# Sequence Changes in an 82-Residue Minibinder Against a Mycoplasma Smr/MutS Family Protein

One arginine stands out on the target surface studied here: it is the only positively charged side chain at a site crowded with glutamates. The target was a Smr/MutS family protein from Mycoplasma, and the sequence used may be one domain of it. All structures and all effects on binding were computed, so they are reasonable estimates rather than measurements.

Target sequence: MIYSIDLHGFSVEEATSRILLALQYAEEQDYDYLDIITGHGTGAMKVTVENLLNEENYDYSIIRDGCYRVLIYGTFR
Starting binder sequence: MLKEKNERAINFYDKNRGDPELTKDLVEVFKLKDFDKVKEKIEEIKNKHLEKFKKEGASEEDLEGFKDLLEIILRRKAKKNQ

The predicted pose of the binder on its target:
């Protein structure tokens, strides 16, 4: 199961809060992944998302431009 | 049930992100690293905004969603404090 959030129109500060909320929500609701959609985001948003995920010690993939797929719950291969 | 509580919390957040004072307070609490400070800030946020929401005619579901949101933040911060 994939939880998805759309950060269109978010400030960097709002995005930080929404991502942290989404990470906790996805864990507690037993999602496998969190998709973070930045859309046509700026470099500042990209840096913010990546720094936050690294600081919180999450693995992620950029599955397309403007979409981060974060591993929440699942089997490593 | 935790699933329903968490959904209420997310719905409350998304519905109320246009409130600048609430948004500022939520951003601040997520930045705090000291769990004792987090607990103090959460109580401050509750006390500050709960009366405003009641006065604005917030439904019981909205008020419960607000409290559920604050509990999600506490659980995350407690987990990261270890």
């Amino acid at each position: 199961m994939i939880y998805s959030i759309d950060l269109h129109g978010f400030s960097v500060e709002e995005a930080t809060s929404r991502i942290l909320l989404a990470l906790q929500y996805a864990e507690e609701q037993d999602y496998d992944y969190l998709d973070i959609i930045t859309g046509h985001g700026t470099g500042a948003m990209k840096v913010t998302v990546e720094n936050l995920l690294n600081e919180e010690n999450y693995d992620y993939s950029i599955i397309r431009d403007g979409c981060y797929r974060v591993l929440i719950y699942g089997t490593f291969r | 049930m935790l699933k329903e509580k968490n959904e209420r919390a997310i719905n409350f957040y998304d519905k109320n992100r246009g409130d600048p004072e609430l948004t500022k307070d939520l951003v601040e609490v997520f930045k705090l690293k000291d769990f004792d400070k987090v607990k103090e800030k959460i109580e401050e946020i509750k006390n500050k905004h709960l009366e405003k929401f009641k006065k604005e005619g917030a439904s019981e579901e909205d008020l419960e969603g607000f409290k559920d949101l604050l509990e999600i933040i506490l659980r995350r911060k407690a987990k990261k404090n270890q």

That arginine is target Arg18, which the starting model paired with binder Asp14. Beside it, target Leu21 formed an oily center touched by binder Ile10, Tyr13, Phe30, Leu69 and Ile72. Around this center, binder arginines and lysines faced target glutamates. Every edit below was made in the binder. Each mutant was compared with the parent sequence, meaning the best design up to that point.

1. Phe30Glu, in helix 2, was combined with Lys33Asn, in the loop that follows. The mutant was predicted to bind more weakly than the parent sequence, which was kept. Binder Phe30 had rested against target Ser17, Leu20 and Leu21, whereas Glu30 kept only Leu20. Lys33 had formed a salt bridge with target Glu55, and Asn33 made no lasting contact. A charged side chain probably suited the oily patch poorly, although the two edits were not separated.

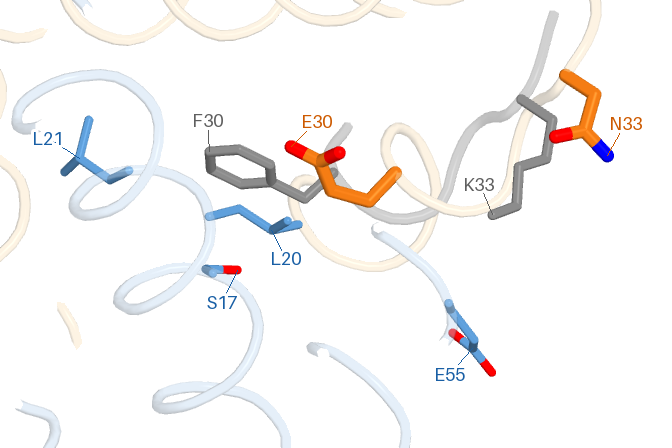
Close-up of Phe30Glu and Lys33Asn, with the old side chains in gray, the new ones in orange, and target Ser17, Leu20, Leu21 and Glu55 in blue. Throughout, dashed lines are the polar contacts of just the one model drawn; the text counts only contacts that most of the models share.

2. Arg17Asn (loop), Leu26Met (helix 2) and Arg75Glu (helix 4) were made together. This mutant was expected to be a far weaker binder, and the parent sequence stood. Binder Arg17 had covered target Phe10 and formed a salt bridge with target Glu14, but Asn17 only grazed them. Arg75 had paired with target Glu28, a contact Glu75 did not replace. Met26 did settle against target Ser17. Losing positive charge opposite glutamates is a likely contributor.

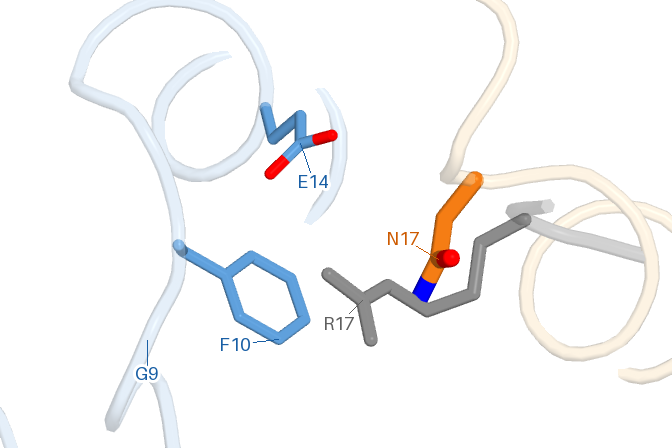
Close-up of Arg17Asn near target Gly9, Phe10 and Glu14.

3. Thr23Val in helix 2 and Ile72Leu in helix 4 were predicted to stabilize the complex, and both were carried into a new parent sequence. Val23 touched target Glu13 as well as Glu14, which Thr23 had already met. Leu72 kept the neighbors of Ile72, target Leu21 and Gln24. Binder Tyr13 also gained hydrogen bonds to target Ser17 and to the backbone of target Glu14. These added contacts may have helped, but neither edit can be credited alone.

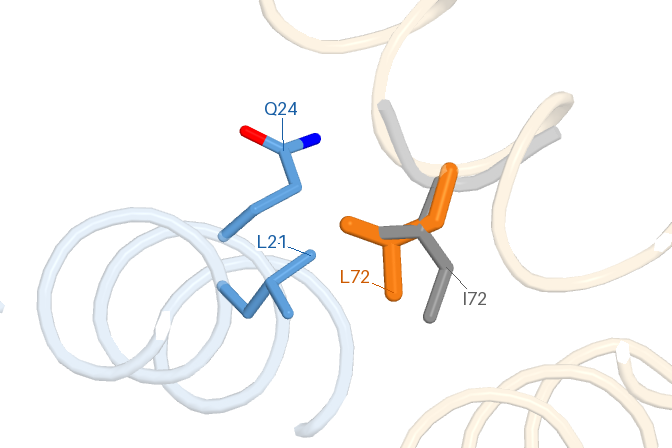
Close-up of Ile72Leu beside target Leu21 and Gln24.

4. The next mutant paired Arg17Leu with Arg76Lys in helix 4, and was predicted to bind much more weakly than the parent sequence, which remained in place. Leu17 stayed on target Phe10 but lost the salt bridge with target Glu14. Lys76 still lay along target Gln24 and paired with Glu27, yet it gave up hydrogen bonds to Gln24 and Tyr58 and a salt bridge with Glu56. Arginine can usually support more polar contacts at once than lysine, which may account for part of the loss.

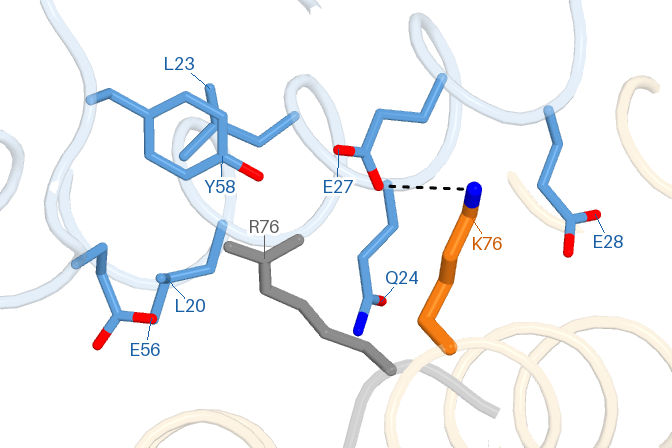
Close-up of Arg76Lys among target Leu20, Leu23, Gln24, Glu27, Glu28, Glu56 and Tyr58.

5. Tyr13Ile (helix 1) and Val23Arg (helix 2) were predicted to destabilize the complex severely, so neither was kept. In the parent sequence, binder Tyr13 hydrogen-bonded to target Ser17 and the backbone of Glu14, and lay against Ser17, Arg18 and Leu21. Val23 met target Glu13 and Glu14. The mutant could not be placed on the target with confidence, so its new contacts cannot be read. Isoleucine lacks the hydroxyl needed for tyrosine's hydrogen bonds, but the effect of each edit remains unknown.

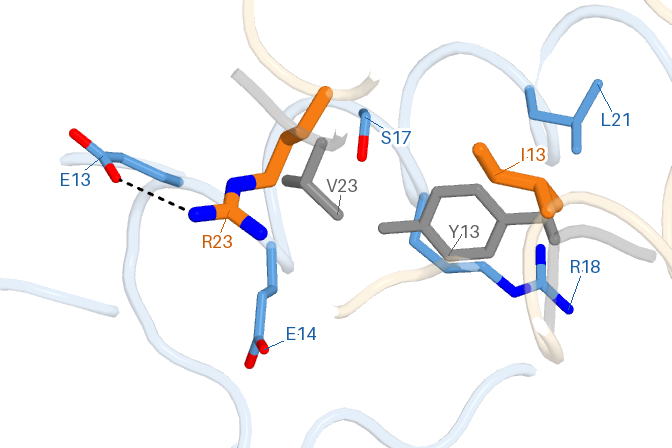
Close-up of Tyr13Ile and Val23Arg with target Glu13, Glu14, Ser17, Arg18 and Leu21.

6. Asn6Asp (helix 1), Leu22Phe (helix 2) and Lys79Glu (helix 4) together gave an expected stronger binder, which became the parent sequence. Asp6 stayed against target Tyr25 but replaced a hydrogen bond to target Glu28 with nearby like charge. Glu79 exchanged a salt bridge with target Glu27 for a hydrogen bond to Gln24, also near like charges. Phe22 did not touch the target. Elsewhere, binder Glu7 gained a hydrogen bond to target Tyr25 and Lys31 a salt bridge with Glu55, while Asp14 lost its pairing with Arg18. The contacts do not clearly explain the gain.

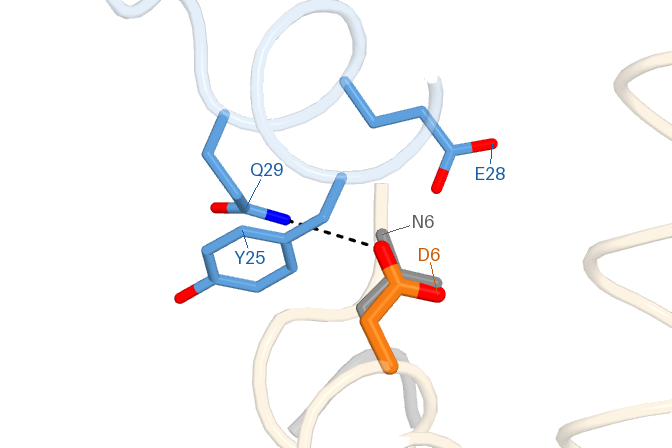
Close-up of Asn6Asp near target Tyr25, Glu28 and Gln29.

7. Met1Asp, at the flexible start of the chain, and Asp6Glu were predicted to weaken binding, leaving the parent sequence unchanged. Position 1 touched nothing before or after. Glu6 remained on target Tyr25, reached Glu28 despite the like charge, and gained a hydrogen bond to Gln29. Meanwhile, binder Leu72 lost its packing against target Leu21 and Gln24, and Lys31 lost its salt bridge with Glu55. The lost oily contact may have outweighed the local gains.

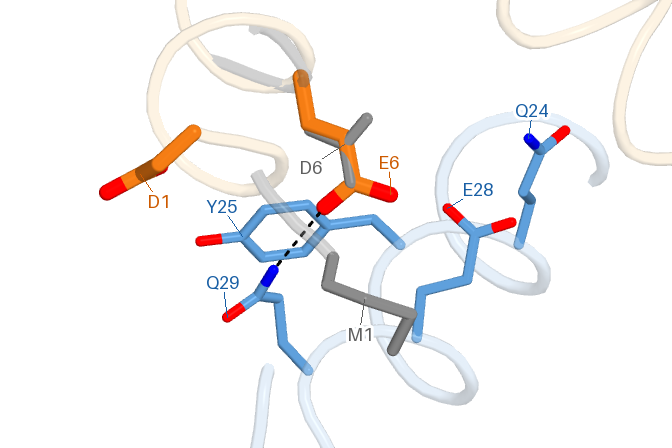
Close-up of Asp6Glu and Met1Asp with target Gln24, Tyr25, Glu28 and Gln29.

8. With Arg17Ile and Lys80Tyr, the complex was predicted to be far less stable, and the parent sequence was retained. Ile17 still covered target Phe10 and Glu14, but could not form the salt bridge Arg17 had made with Glu14. In helix 4, Lys80 had paired with target Glu27, while Tyr80 made only marginal contact with Gln24 and Glu27. Both edits removed positive charge facing glutamates, a plausible reason for the drop.

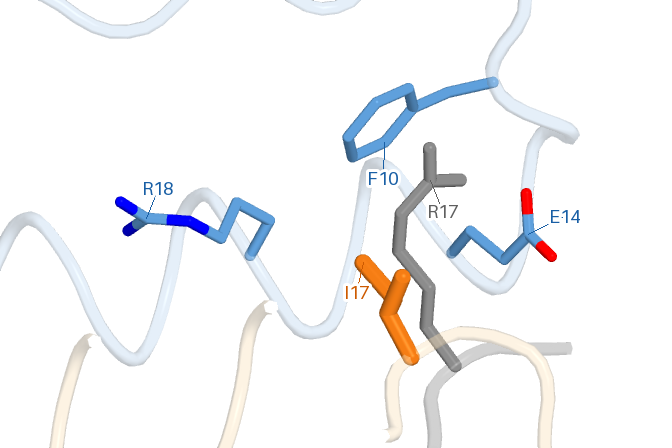
Close-up of Arg17Ile near target Phe10, Glu14 and Arg18.

9. Arg17Met, Pro20Ile (at helix 2) and Glu79Ser made up a mutant expected to bind far more weakly; none was adopted. Met17 kept touching target Phe10 and Glu14, again without the salt bridge. Position 20 had no target contact in either form. Ser79 lost the hydrogen bond Glu79 had made to target Gln24, though it also removed like charge near Glu27 and Glu28. The missing charge pair at position 17 may matter, but the three edits cannot be told apart.

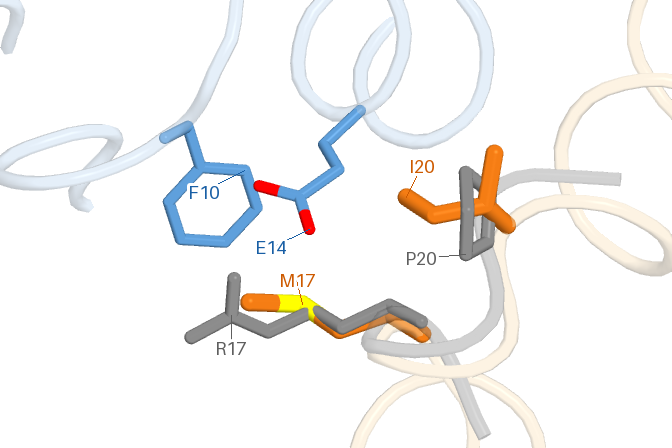
Close-up of Arg17Met and Pro20Ile with target Phe10 and Glu14.

10. Arg17Tyr and Arg75Ile led to a large predicted loss of binding, and the parent sequence carried on. Tyr17 held its place against target Phe10 and Glu14, but no longer paired with Glu14. Ile75 dropped the salt bridge Arg75 had made with target Glu28. Two charge pairs were therefore gone, which probably cost more than the aromatic ring could return.

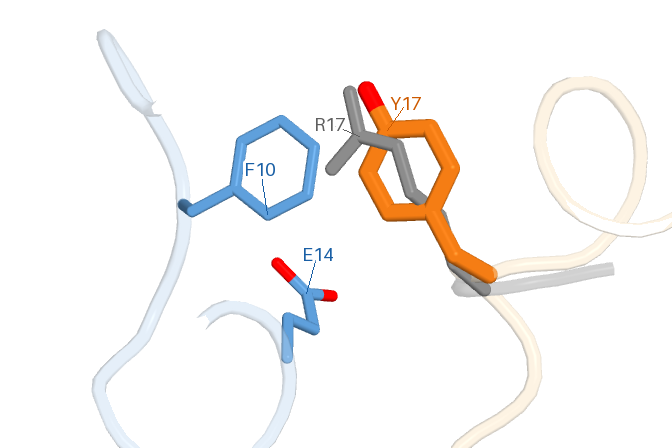
Close-up of Arg17Tyr against target Phe10 and Glu14.

11. Met1Asn, Leu72Arg and Arg75Lys were tested together and predicted to bind more weakly, so the parent sequence was kept. Asn1, like Met1, was away from the target. Arg72 formed a salt bridge with target Glu28 but gave up the contacts of Leu72 with Leu21 and Gln24. Lys75 did not hold Glu28 as Arg75 had. The new charge pair seemingly did not make up for the oily contact lost at Leu21.

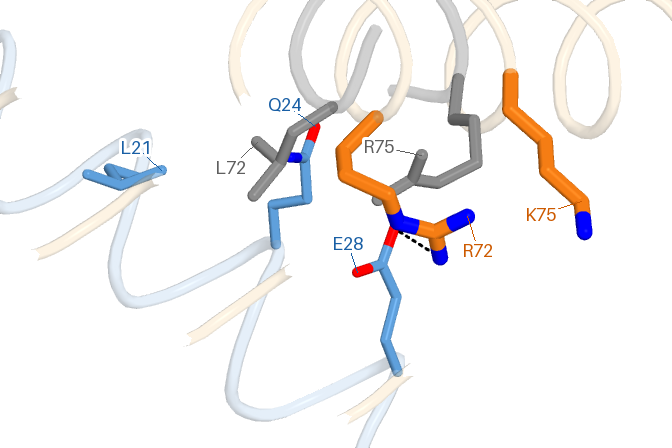
Close-up of Leu72Arg and Arg75Lys with target Leu21, Gln24 and Glu28.

12. Tyr13Phe and Arg76Val were predicted to destabilize the complex strongly, and were set aside. Phe13 still lay against target Ser17, Arg18 and Leu21, and added Glu14, but both hydrogen bonds made by Tyr13 vanished. Val76 kept only its contact with target Gln24, losing hydrogen bonds to Gln24 and Tyr58 and salt bridges with Glu27 and Glu56. The lost polar contacts are a reasonable explanation, shared between the two positions.

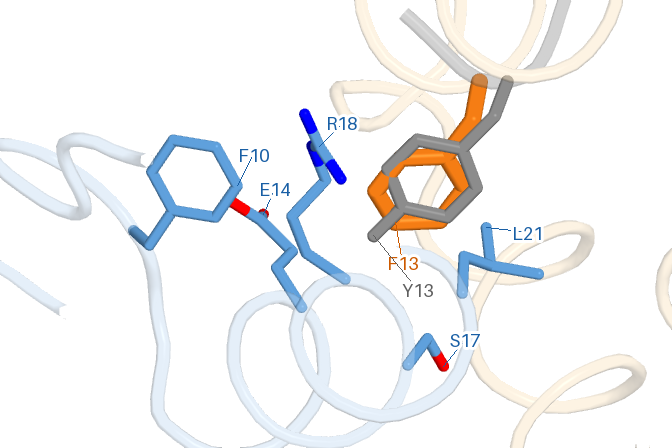
Close-up of Tyr13Phe with target Phe10, Glu14, Ser17, Arg18 and Leu21.

13. A much weaker binder was expected from Lys3Tyr (helix 1) with Leu72Gln, and the parent sequence was not replaced. Lys3 had rested on target Gln29, but Tyr3 found no stable partner. Gln72 hydrogen-bonded to target Gln24 yet abandoned Leu21, and binder Leu69 lost Leu21 too. A polar side chain at position 72 was probably a poor match for that leucine.

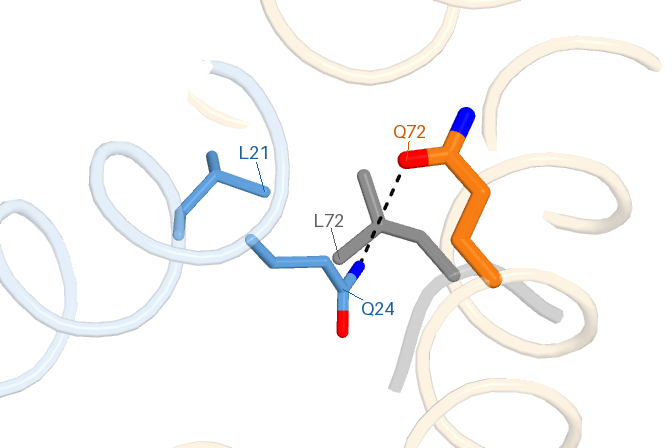
Close-up of Leu72Gln beside target Leu21 and Gln24.

14. Ile10Leu and Phe30Met left predicted binding about the same, so the parent sequence was not changed. Leu10 met target Leu21 and Tyr25, as Ile10 had. Met30 likewise kept target Ser17, Leu20 and Leu21. Each edit exchanged one oily side chain for another, which fits the lack of effect.

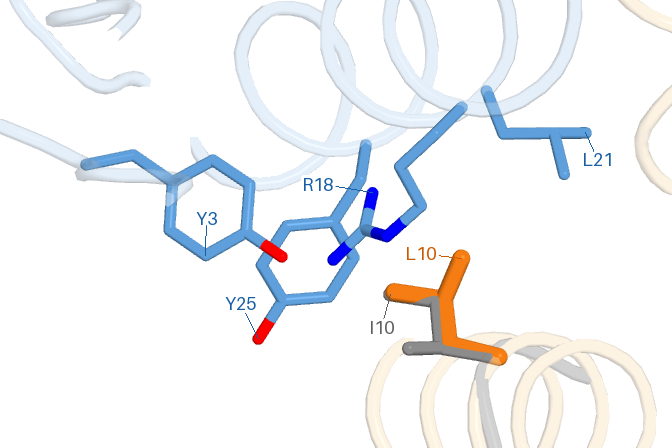
Close-up of Ile10Leu with target Tyr3, Arg18, Leu21 and Tyr25.

15. Met1Ser and Glu56Lys, the latter in helix 3, were predicted to make the complex more stable, and the pair entered a new parent sequence. Neither position touched the target before or after. The one listed gain was elsewhere: binder Asp14 again formed a salt bridge with target Arg18. Direct contacts do not explain the result, though the added positive charge may suit an acidic surface.

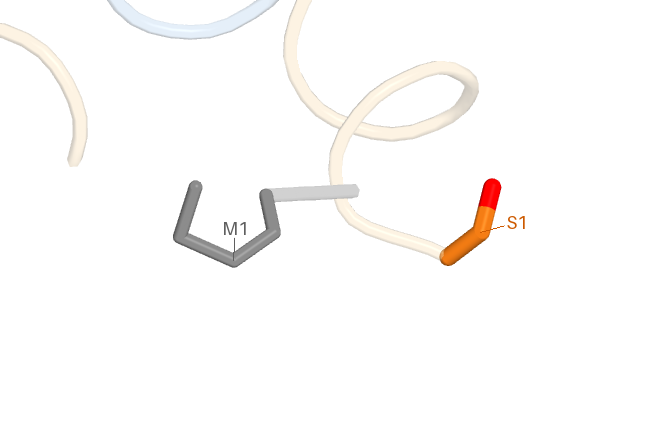
Close-up of Met1Ser, with the old binder laid onto the new pose and no target residue close enough to be drawn.

16. Ile10Phe, Leu26Met and Phe30Met were expected to weaken binding greatly, and the parent sequence was retained. Phe10 of the binder kept target Leu21 and Tyr25 and added Arg18. Met26 remained at the edge of target Ser17, and Met30 held its usual neighbors. Farther along helix 1, however, Leu2 lost target Glu28, while Lys3 and Asp6 lost Gln29. The larger ring at position 10 may have disturbed the fit, but Leu26Met cannot be excluded.

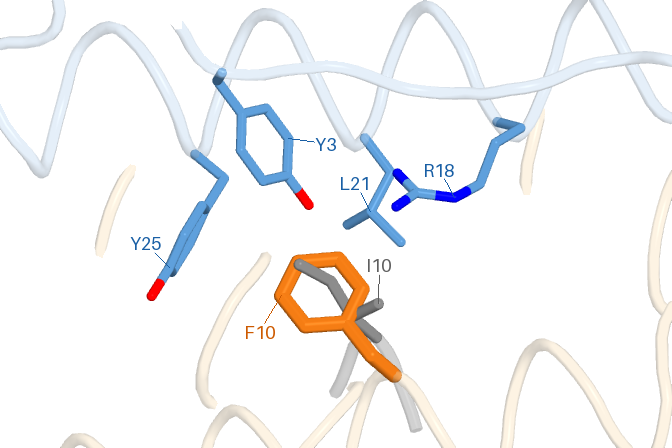
Close-up of Ile10Phe with target Tyr3, Arg18, Leu21 and Tyr25.

17. For Lys3Arg with Phe30Met, predicted binding was essentially unchanged, and neither edit was carried forward. Arg3 stayed on target Gln29, as Lys3 had. Met30 covered target Ser17, Leu20 and Leu21 and also reached Gln24. Binder Asp14 lost its salt bridge with Arg18, while Lys33 gained one with Glu56. Similar charge at position 3 and similar oiliness at position 30 fit the small effect.

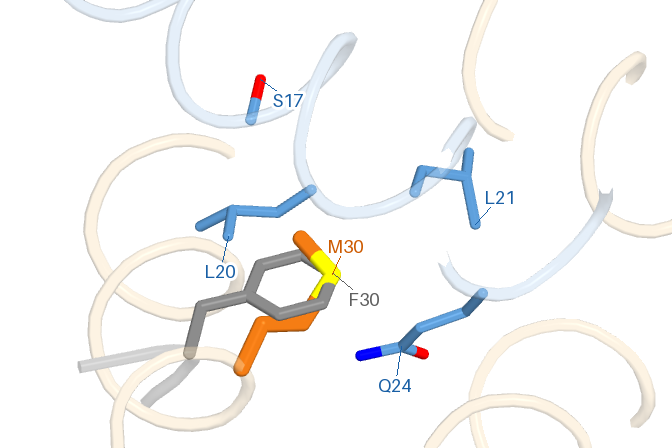
Close-up of Phe30Met with target Ser17, Leu20, Leu21 and Gln24.

18. Arg17Tyr and Arg75Tyr together were predicted to bind more weakly, and the parent sequence remained. Tyr17 touched target Phe10 and Glu14 without a salt bridge, and Tyr75 made no lasting contact in place of the pairing with Glu28. Binder Val23, Val27 and Leu72 also lost some of their target contacts. As neither tyrosine carries a positive charge, the lost pairs offer a likely reason.

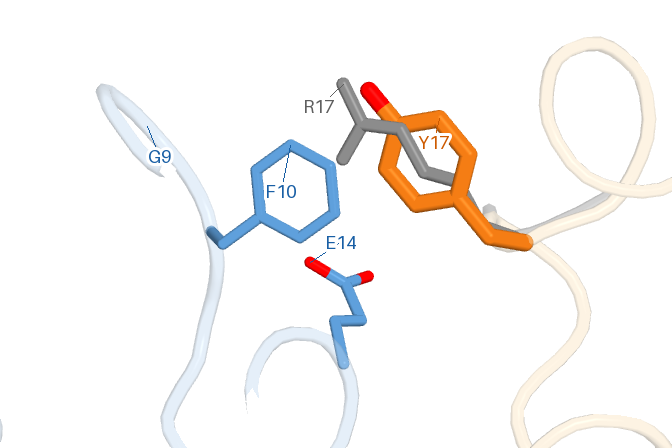
Close-up of Arg17Tyr with target Gly9, Phe10 and Glu14.

19. Asp6Leu and Arg75Lys were predicted to destabilize the complex by a wide margin, so the parent sequence stood. Leu6 touched target Gln24, Tyr25 and Glu28, but lost the hydrogen bond Asp6 had made to Gln29. Lys75 again failed to hold Glu28. Binder Phe30 and Leu72 both came away from target Leu21. This loss at the oily center may have contributed, though which edit caused it is unclear.

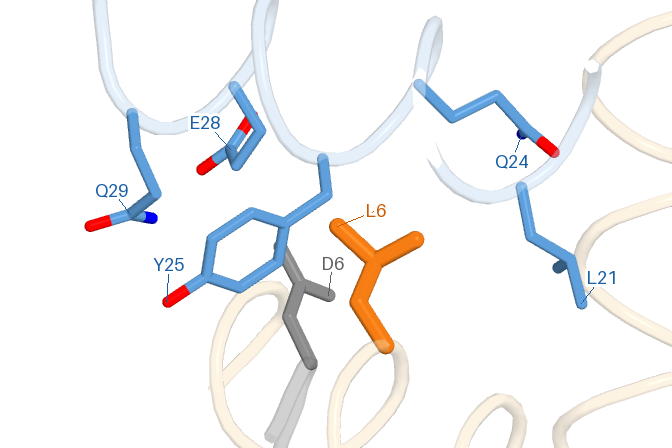
Close-up of Asp6Leu with target Leu21, Gln24, Tyr25, Glu28 and Gln29.

The overall best was the mutant with Met1Ser and Glu56Lys, which also carried Asn6Asp, Leu22Phe, Thr23Val, Ile72Leu and Lys79Glu. It was predicted to bind far more tightly than the starting design, with a confidently modelled interface.

Final binder sequence: SLKEKDERAINFYDKNRGDPEFVKDLVEVFKLKDFDKVKEKIEEIKNKHLEKFKKKGASEEDLEGFKDLLELILRRKAEKNQ

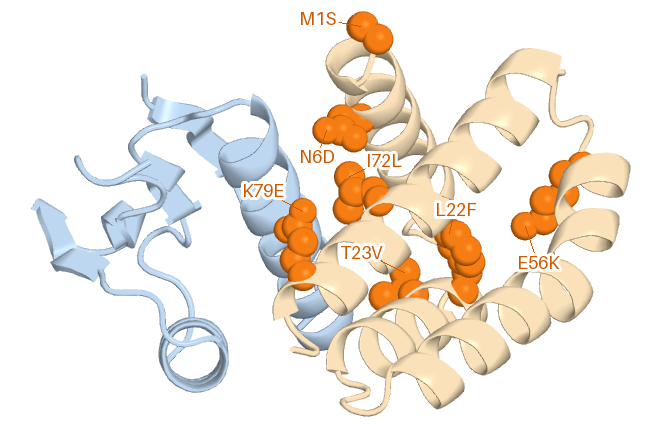
The whole final complex, with the target in pale blue, the binder in pale orange, and the side chains that differ from the start as orange spheres.

The predictions favored a binder with an oily center and a positively charged rim. Around target Leu21, positions 10, 30 and 72 called for oily side chains. Leucine at position 10 and methionine at position 30 were tolerated in pairs, while glutamate at 30 and arginine or glutamine at 72 appeared only in weaker mutants. Tyrosine at position 13 offered both a ring and a hydroxyl, and neither isoleucine nor phenylalanine replaced it successfully, though each was tested with a second edit.

Facing the glutamates, arginine was favored at positions 17, 75 and 76. Every replacement of Arg17 lost the salt bridge with target Glu14, even when contact with Phe10 survived. Lysine did not hold target Glu28 from position 75, and kept only part of the network at 76. All these edits came in combinations, so the cost of each remains uncertain.

Charge was not a complete guide. Aspartate at position 6 and glutamate at position 79 belonged to an improved mutant despite nearby target glutamates, and the later edits at both positions appeared in weaker ones. The predictions therefore advise against trading away oily contacts at Leu21 or arginines facing glutamates, and suggest testing edits singly where the contacts give no clear reason.